The target is a type II toxin-antitoxin system mRNA interferase toxin of the RelE/StbE family, from Hyphomicrobiales.

Target sequence: MRLVWARYALDDRDTIFSYIERENPRAAVHVDEEIVSAVRRLLDFPESGRPGRIAGTRELVIPRTPYIAAYMVMEDRIRILRVLHGAQKWPSELDDG

Starting minibinder sequence: SALRKVFIAGYEFVKNLKGGEEAYKKMRKQVDEIKAKFPKDPKEIIQGEVLATKVVIQFAKDNGADTSELEKLLKELEEELKKQ

The two are predicted to dock like this:
Amino acid sequence: MRLVWARYALDDRDTIFSYIERENPRAAVHVDEEIVSAVRRLLDFPESGRPGRIAGTRELVIPRTPYIAAYMVMEDRIRILRVLHGAQKWPSELDDG
Amino acid sequence: SALRKVFIAGYEFVKNLKGGEEAYKKMRKQVDEIKAKFPKDPKEIIQGEVLATKVVIQFAKDNGADTSELEKLLKELEEELKKQ
Repeated sequence: MRLVWARYALDDRDTIFSYIERENPRAAVHVDEEIVSAVRRLLDFPESGRPGRIAGTRELVIPRTPYIAAYMVMEDRIRILRVLHGAQKWPSELDDG
Repeated sequence: SALRKVFIAGYEFVKNLKGGEEAYKKMRKQVDEIKAKFPKDPKEIIQGEVLATKVVIQFAKDNGADTSELEKLLKELEEELKKQ
């Protein structure tokens, strides 16, 4: 079982990091660490997220952050599609790039 | 992008230093000014990232940090630039 980040998910991490970092570099680093740690636990517990808003996906709430990872469980990998703010409008489809 | 990793490394060098957060913010403003000068095509994006990484390396040096990890990242960016 491997963890794979879609390009859009990596772009989401970059956007989140840059947004927070301008005001609080310590918080930006901590949030990115929380995202990675939460997502890596999916390797042990692939179905710990809830069924996603978009069919075929699951959603993992990232502890101590307002962010949610949208992902898919595949035979040989977990693919992280997006990292999005739970209170923001979500795309109607999860393009993974 | 590689810059997120570069910025995290730069912050880790100074997070426990007195005045380190303010020094980090000044460095980041300099990086933003550099990136604003480059258009968005792939070659010029990588050129901007190379220059930005050099700023972070100098920042690490000015704060007494080991730059070996950042210099490895710089070398990877320079090799990618050659492919453009």

All structures and effects on binding here are computed predictions, presumably reasonable guesses but not measurements.

In the starting binder, Y11 rests on the target's P25, R26 and V29, E12 sits near the like-charged target E33, and Y24 hydrogen-bonds to target E21 while touching P25. Does swapping Y to F at position 11, E to Q at position 12 and Y to W at position 24 reduce binding?

Prediction: Yes, it reduces it. The mutant has no reliable bound structure, so its contacts are unknown. Losing the Y24 hydroxyl may matter, but the three swaps cannot be separated.

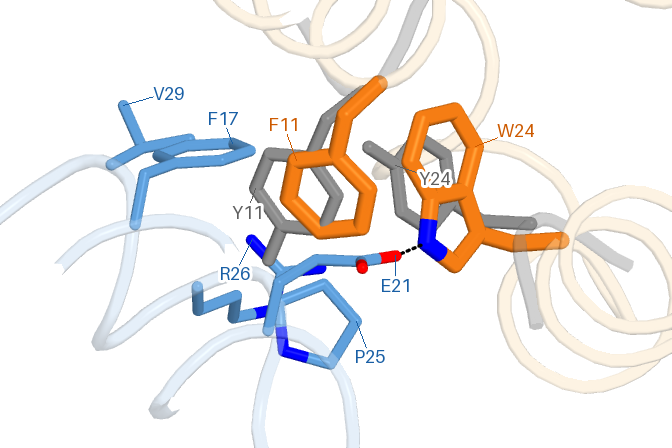
Y to F at position 11 and Y to W at position 24, with old side chains gray, new ones orange, and target F17, E21, P25, R26 and V29 blue. Dashes in these pictures mark polar contacts in a single prediction; a bond that most other predictions lack is treated as absent in the text.

Binder R4 forms salt bridges with target D14 and D32, and binder R28 forms one with target E21. Does a mutant with R to Y at position 4, Y to F at position 11 and R to P at position 28 outperform the starting design at binding?

Prediction: No, it underperforms. No convincing complex emerges. Neither arginine's replacement can form a salt bridge, and proline may also distort the second helix.

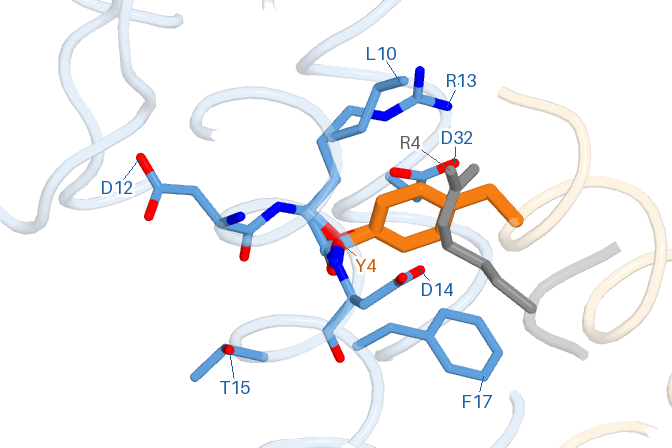
R to Y at position 4, near target R13, D14, F17 and D32.

Binder S1 makes a backbone hydrogen bond with target D14, and binder I8 lies against target F17 and V29. With S to D at position 1, I to T at position 8 and R to Y at position 28, does the binder hold on more tightly?

Prediction: Seemingly not; its grip loosens. Its placement is uncertain. Plausibly, the swaps put an acid beside an acid, make a greasy contact more polar and remove the bridge to target E21.

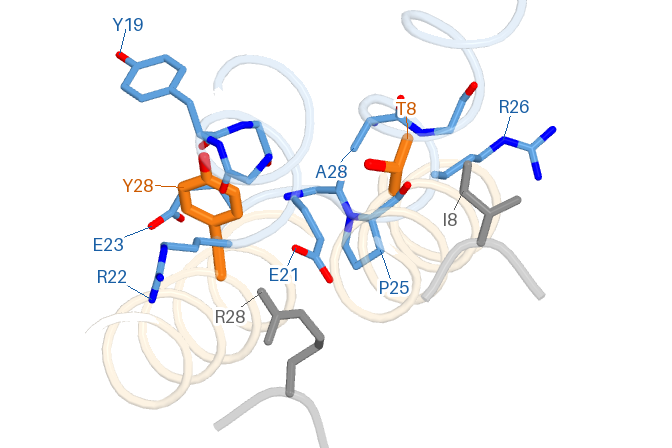
I to T at position 8 and R to Y at position 28, overlaid on the earlier pose near target E21, P25 and V29.

Binder Y11 covers target P25, R26 and V29, while S68 and L73, in the binder's fourth helix, make no lasting target contact. What happens to binding with Y to F at position 11, S to T at position 68 and L to I at position 73?

Prediction: It improves, and this mutant becomes the current lead. F11 keeps the same partners, and binder K15 gains a backbone hydrogen bond with target R26. A ring without a hydroxyl may better suit proline, valine and arginine's hydrocarbon stem. If so, companion swaps outweighed that benefit in the earlier F11 mutants, though T68 and I73 could also contribute here.

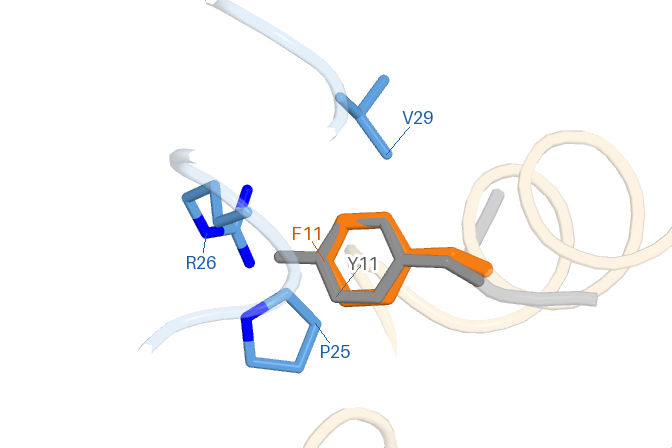
Y to F at position 11, beside target P25, R26 and V29.

The current lead has F11 on that patch and R28 paired with target E21; its V31 and I46 lie outside the interface. Is binding increased, decreased or unchanged by F to Y at position 11, R to K at position 28, V to I at position 31 and I to A at position 46?

Prediction: Greatly decreased. There is no dependable bound arrangement to inspect. The restored hydroxyl and shorter lysine may fit less well, and the other swaps could disturb the binder's own packing.

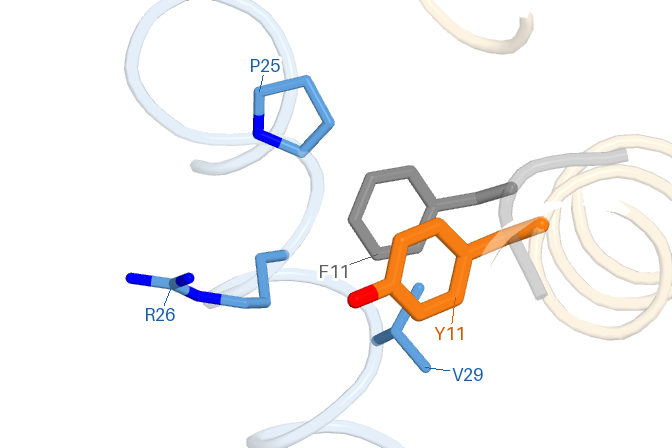
F to Y at position 11, beside target P25, R26 and V29.

Binder F7 and I8 both lean on target F17, and binder R28 supplies a positive charge to target E21. Does swapping F to Y at position 7, I to L at position 8 and R to Q at position 28 reduce binding?

Prediction: Yes, it reduces it sharply. The mutant finds no clear docking position. The first two swaps look mild, but the surface around target F17 may be sensitive to shape, and glutamine gives up the salt bridge.

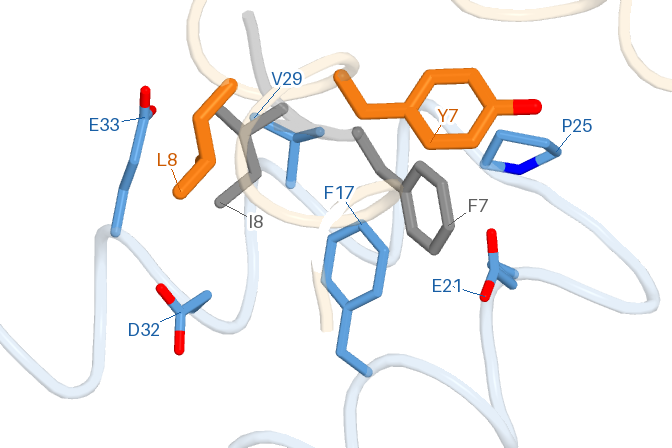
F to Y at position 7 and I to L at position 8, near target F17, E21 and V29.

Binder F11 and K25 both touch target P25, whereas binder K37 and K40 have no regular partner on the target. Does a mutant with F to Y at position 11, K to R at position 25, K to N at position 37 and K to D at position 40 outperform the current lead?

Prediction: No, it underperforms by a wide margin. Its contacts cannot be assigned. Tyrosine at position 11 again accompanies a loss, though shedding positive charge could also hurt against a site rich in acids.

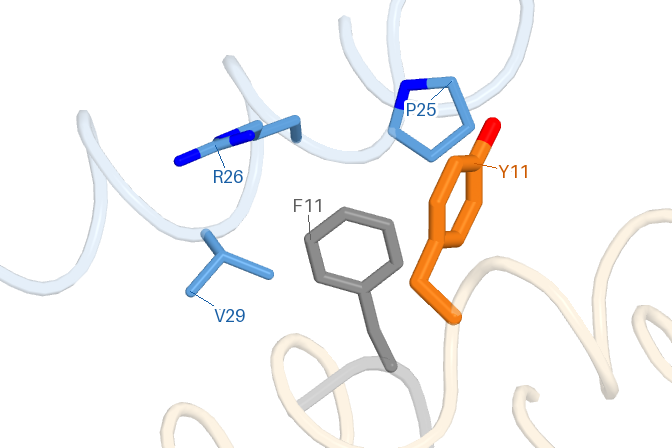
F to Y at position 11, with target P25, R26 and V29.

Binder I8 and F11 share target V29, while target R26 has a backbone hydrogen bond with binder K15 and a salt bridge with the binder's own E21. With I to K at position 8, F to V at position 11, K to G at position 15 and E to K at position 21, does the binder hold on more tightly?

Prediction: Seemingly not; its grip loosens drastically. No trustworthy complex appears. Likely liabilities include a charge on a hydrophobic patch, a lost ring, a flexible glycine within a helix and repulsion from target R26.

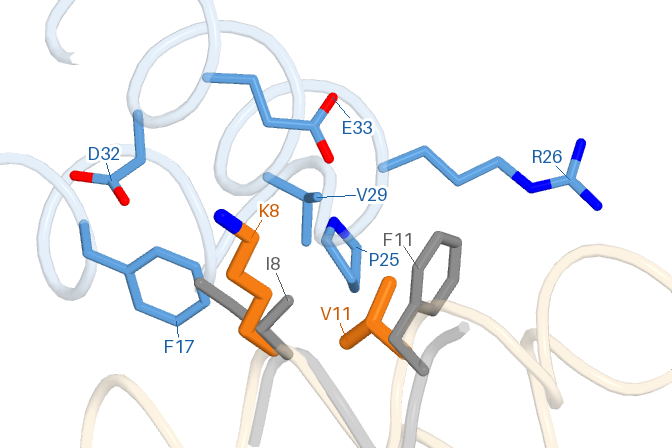
I to K at position 8 and F to V at position 11, near target F17, P25, R26 and V29.

Besides bridging to target D14 and D32, binder R4 lies along target F17 and the like-charged R13. Binder F7 and R28 touch target F17 and E21, respectively. What happens if we go with R to F at position 4, F to L at position 7 and R to I at position 28?

Prediction: Binding gets much weaker. All three new side chains still touch the target, but the arginines' salt bridges vanish. Binder S1 loses its bond to target D14, binder Y24 lets go of target E21, and binder D32 now sits near that same acid. Hydrophobic contact is apparently a poor substitute for charge pairing here.

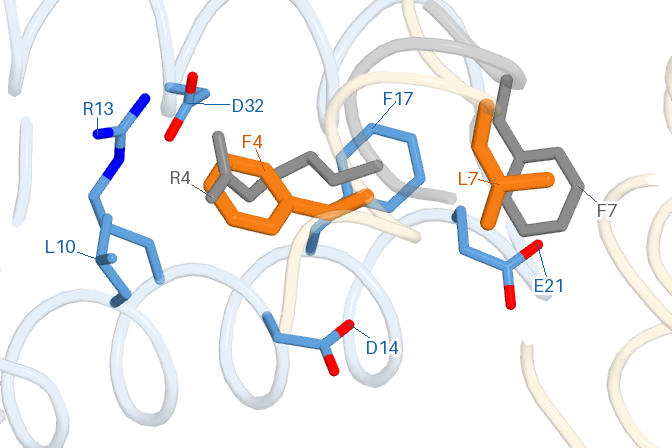
R to F at position 4 and F to L at position 7, near target R13, D14, F17 and D32.

Binder E12 sits close to target E33, binder K15 has its backbone bond with target R26, and binder A52 is off the interface. Is binding increased, decreased or unchanged by E to K at position 12, K to A at position 15 and A to G at position 52?

Prediction: Increased, and all three swaps join the current lead. K12 forms a salt bridge with target E33, and A15 keeps the backbone bond, which needs no lysine side chain. Turning repulsion into attraction is the likeliest explanation, although that swap is not tested alone.

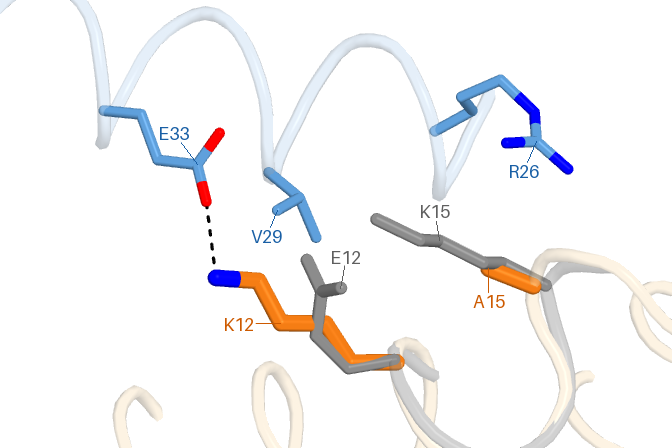
E to K at position 12 and K to A at position 15, with target R26, V29 and E33.

Binder I8 now touches target D32 as well as F17 and V29, while binder S1 and R28 still engage target D14 and E21. Does swapping S to I at position 1, I to L at position 8 and R to L at position 28 reduce binding?

Prediction: Yes, it reduces it severely. The binder cannot be placed with any certainty. Leucine cannot pair with the charge of target E21, and its different branching may fit poorly at position 8.

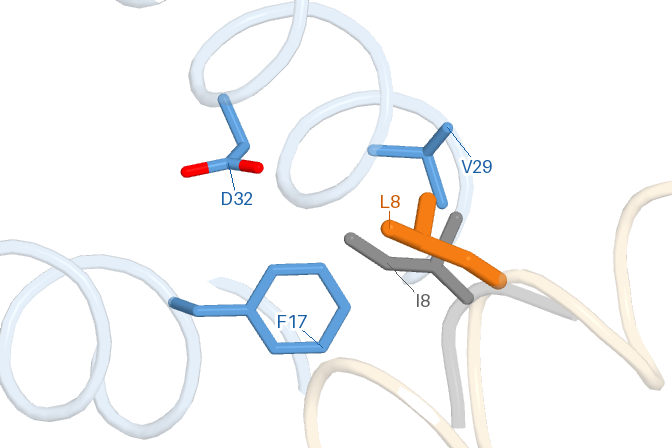
I to L at position 8, beside target F17, V29 and D32.

Neither F13, in the binder's first helix, nor D66, in one of its loops, consistently touches the target. Does a mutant with F to V at position 13 and D to S at position 66 outperform the current lead?

Prediction: Yes, it outperforms, and both swaps are kept. The new residues also stay off the target, so contacts do not explain the gain. An effect on the fold or overall charge is possible.

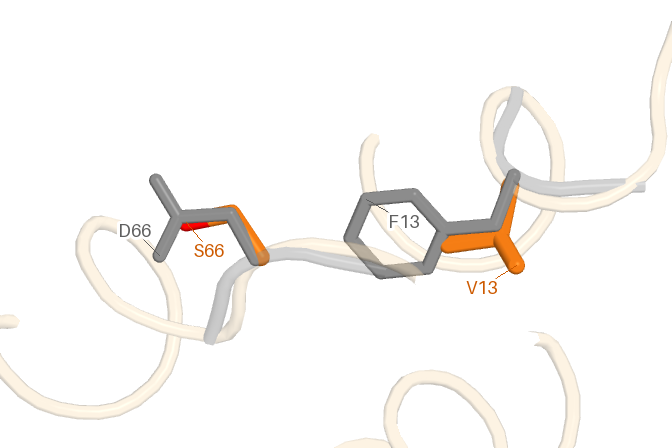
F to V at position 13 and D to S at position 66, with no target residue near enough to show.

Binder K12 and R28 pair with target E33 and E21, and the binder's own E21 now rests on target P25. With K to E at position 12, E to D at position 21 and R to M at position 28, does the binder hold on more tightly?

Prediction: Seemingly not; its grip becomes far looser. The bound geometry is unresolved, but removing the positive partners of both target acids, and returning an acid to position 12, is probably costly.

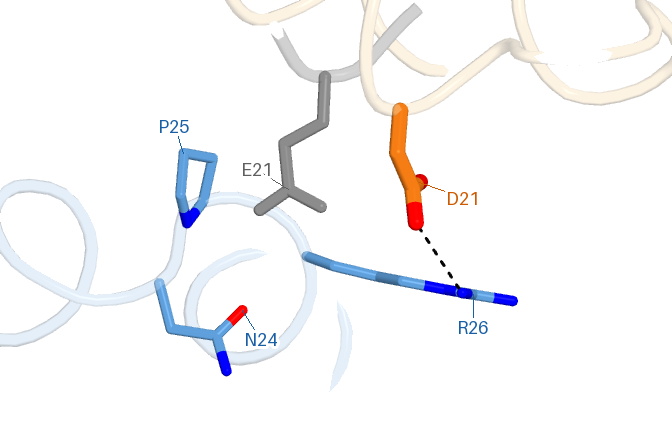
E to D at binder position 21, near target N24, P25 and R26.

Binder K35, in the second helix, and F38, in the following loop, have no persistent target contacts. What happens to binding with K to N at position 35 and F to Y at position 38?

Prediction: Nothing really; it is roughly unchanged, and the current lead stays. Neither replacement engages the target, which presumably explains the tolerance.

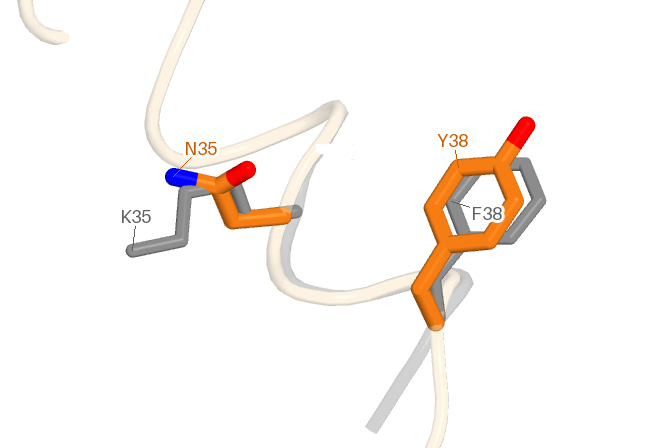
K to N at position 35 and F to Y at position 38, with no target residue close enough to draw.

Binder R4 bridges to target D14 and D32, binder F7 meets target F17, and binder R28 bridges to target E21. Is binding increased, decreased or unchanged by R to H at position 4, F to Y at position 7 and R to K at position 28?

Prediction: Greatly decreased. Y7 keeps its packing, K28 keeps its salt bridge, and binder S1 adds a hydrogen bond to target D14. H4 hydrogen-bonds to target R13 and D14 but forms no salt bridges. That makes the shorter, mostly neutral histidine the main suspect.

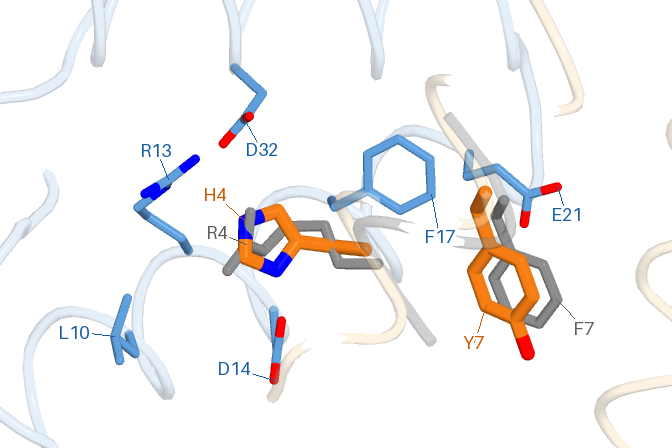
R to H at position 4 and F to Y at position 7, near target R13, D14, F17 and D32.

Binder K25 lies against target P25, while binder G10, F38 and A65 sit outside the interface. Does swapping G to A at position 10, K to F at position 25, F to Y at position 38 and A to G at position 65 reduce binding?

Prediction: No, it increases it, and all four swaps are carried forward. F25 still contacts target P25, and aromatic rings often sit well against proline. Alanine may also steady the first helix, so no single swap can claim the gain.

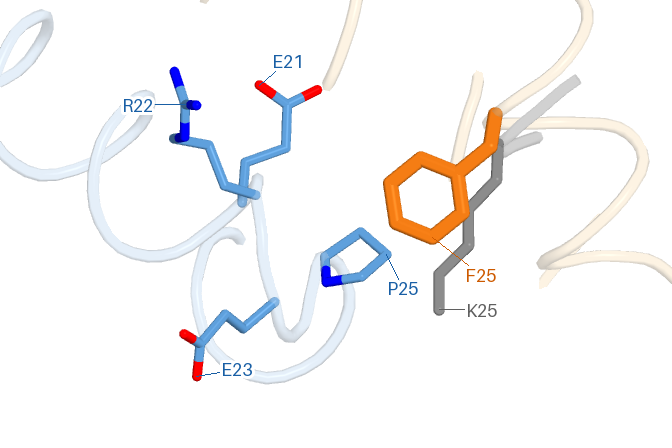
K to F at position 25, beside target E21, R22, E23 and P25.

Binder F7 presses on target F17, and binder Y24 touches target P25 and hydrogen-bonds to target E21. Does a mutant with F to M at position 7 and Y to W at position 24 outperform the current lead?

Prediction: No, it falls far short. Both replacements keep the same neighbors, and binder S1 gains a hydrogen bond to target D14, but W24 makes none to target E21. The missing hydroxyl, the lost ring at position 7, or both may be responsible.

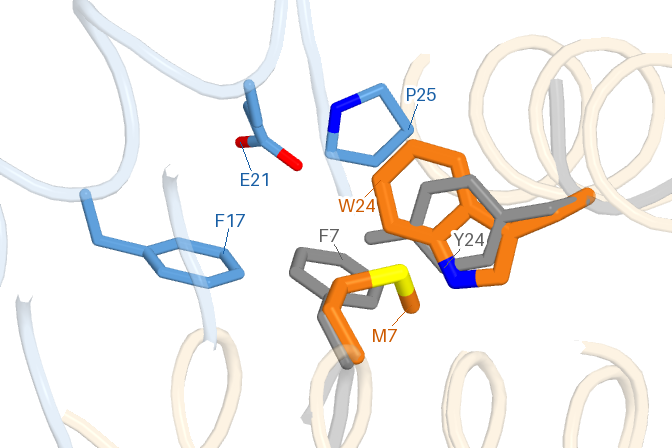
F to M at position 7 and Y to W at position 24, with target F17, E21 and P25.

Binder S1, E21 and R28 contact target D14, P25 and E21, respectively. With S to N at position 1, E to K at position 21 and R to Y at position 28, does the binder hold on more tightly?

Prediction: Seemingly not; its grip loosens greatly. No credible binding mode emerges. Losing the R28 salt bridge would fit the earlier results, though the other swaps may share the blame.

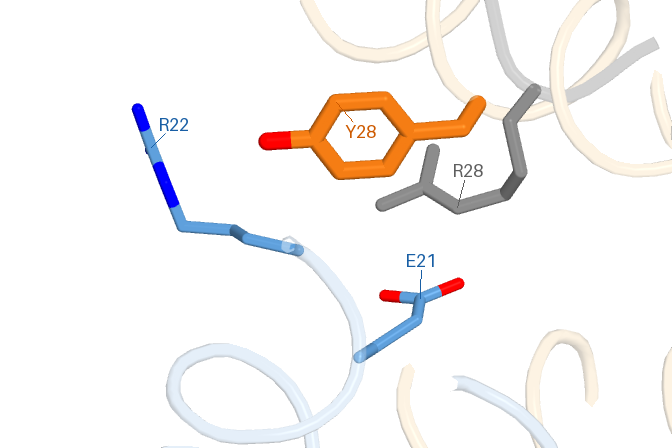
R to Y at position 28, overlaid on the earlier pose beside target E21 and R22.

The best design overall is the mutant that introduced A10, F25, Y38 and G65, inheriting F11, K12, V13, A15, G52, S66, T68 and I73. It is predicted to bind far better than the start, with a confidently modelled interface.

Final sequence: SALRKVFIAAFKVVANLKGGEEAYFKMRKQVDEIKAKYPKDPKEIIQGEVLGTKVVIQFAKDNGGSTTELEKILKELEEELKKQ

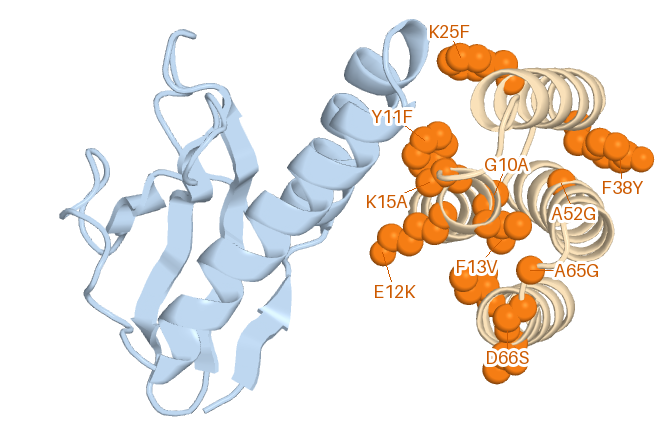
The final complex, with the target pale blue, the binder pale orange and side chains that differ from the start as orange spheres.

The predictions favor a binder whose first two helices present a hydrophobic center bordered by matching charges. In the center, they favor phenylalanine at position 7 on target F17, isoleucine at 8 on target F17 and V29, and phenylalanines at 11 and 25 around target P25. At the border, they favor arginine at 4 for target D14 and D32, lysine at 12 for target E33, and both tyrosine at 24 and arginine at 28 for target E21. Small residues at binder positions 1 and 15 suffice for backbone hydrogen bonds.

Because swaps always come in groups, each preference is an inference. Still, the predictions argue against replacing either arginine, facing a target acid with another acid, adding polarity to the hydrophobic center or giving up the Y24 hydrogen bond. Even similar-looking replacements at positions 7, 8 and 28 appear only in mutants with weaker predicted binding.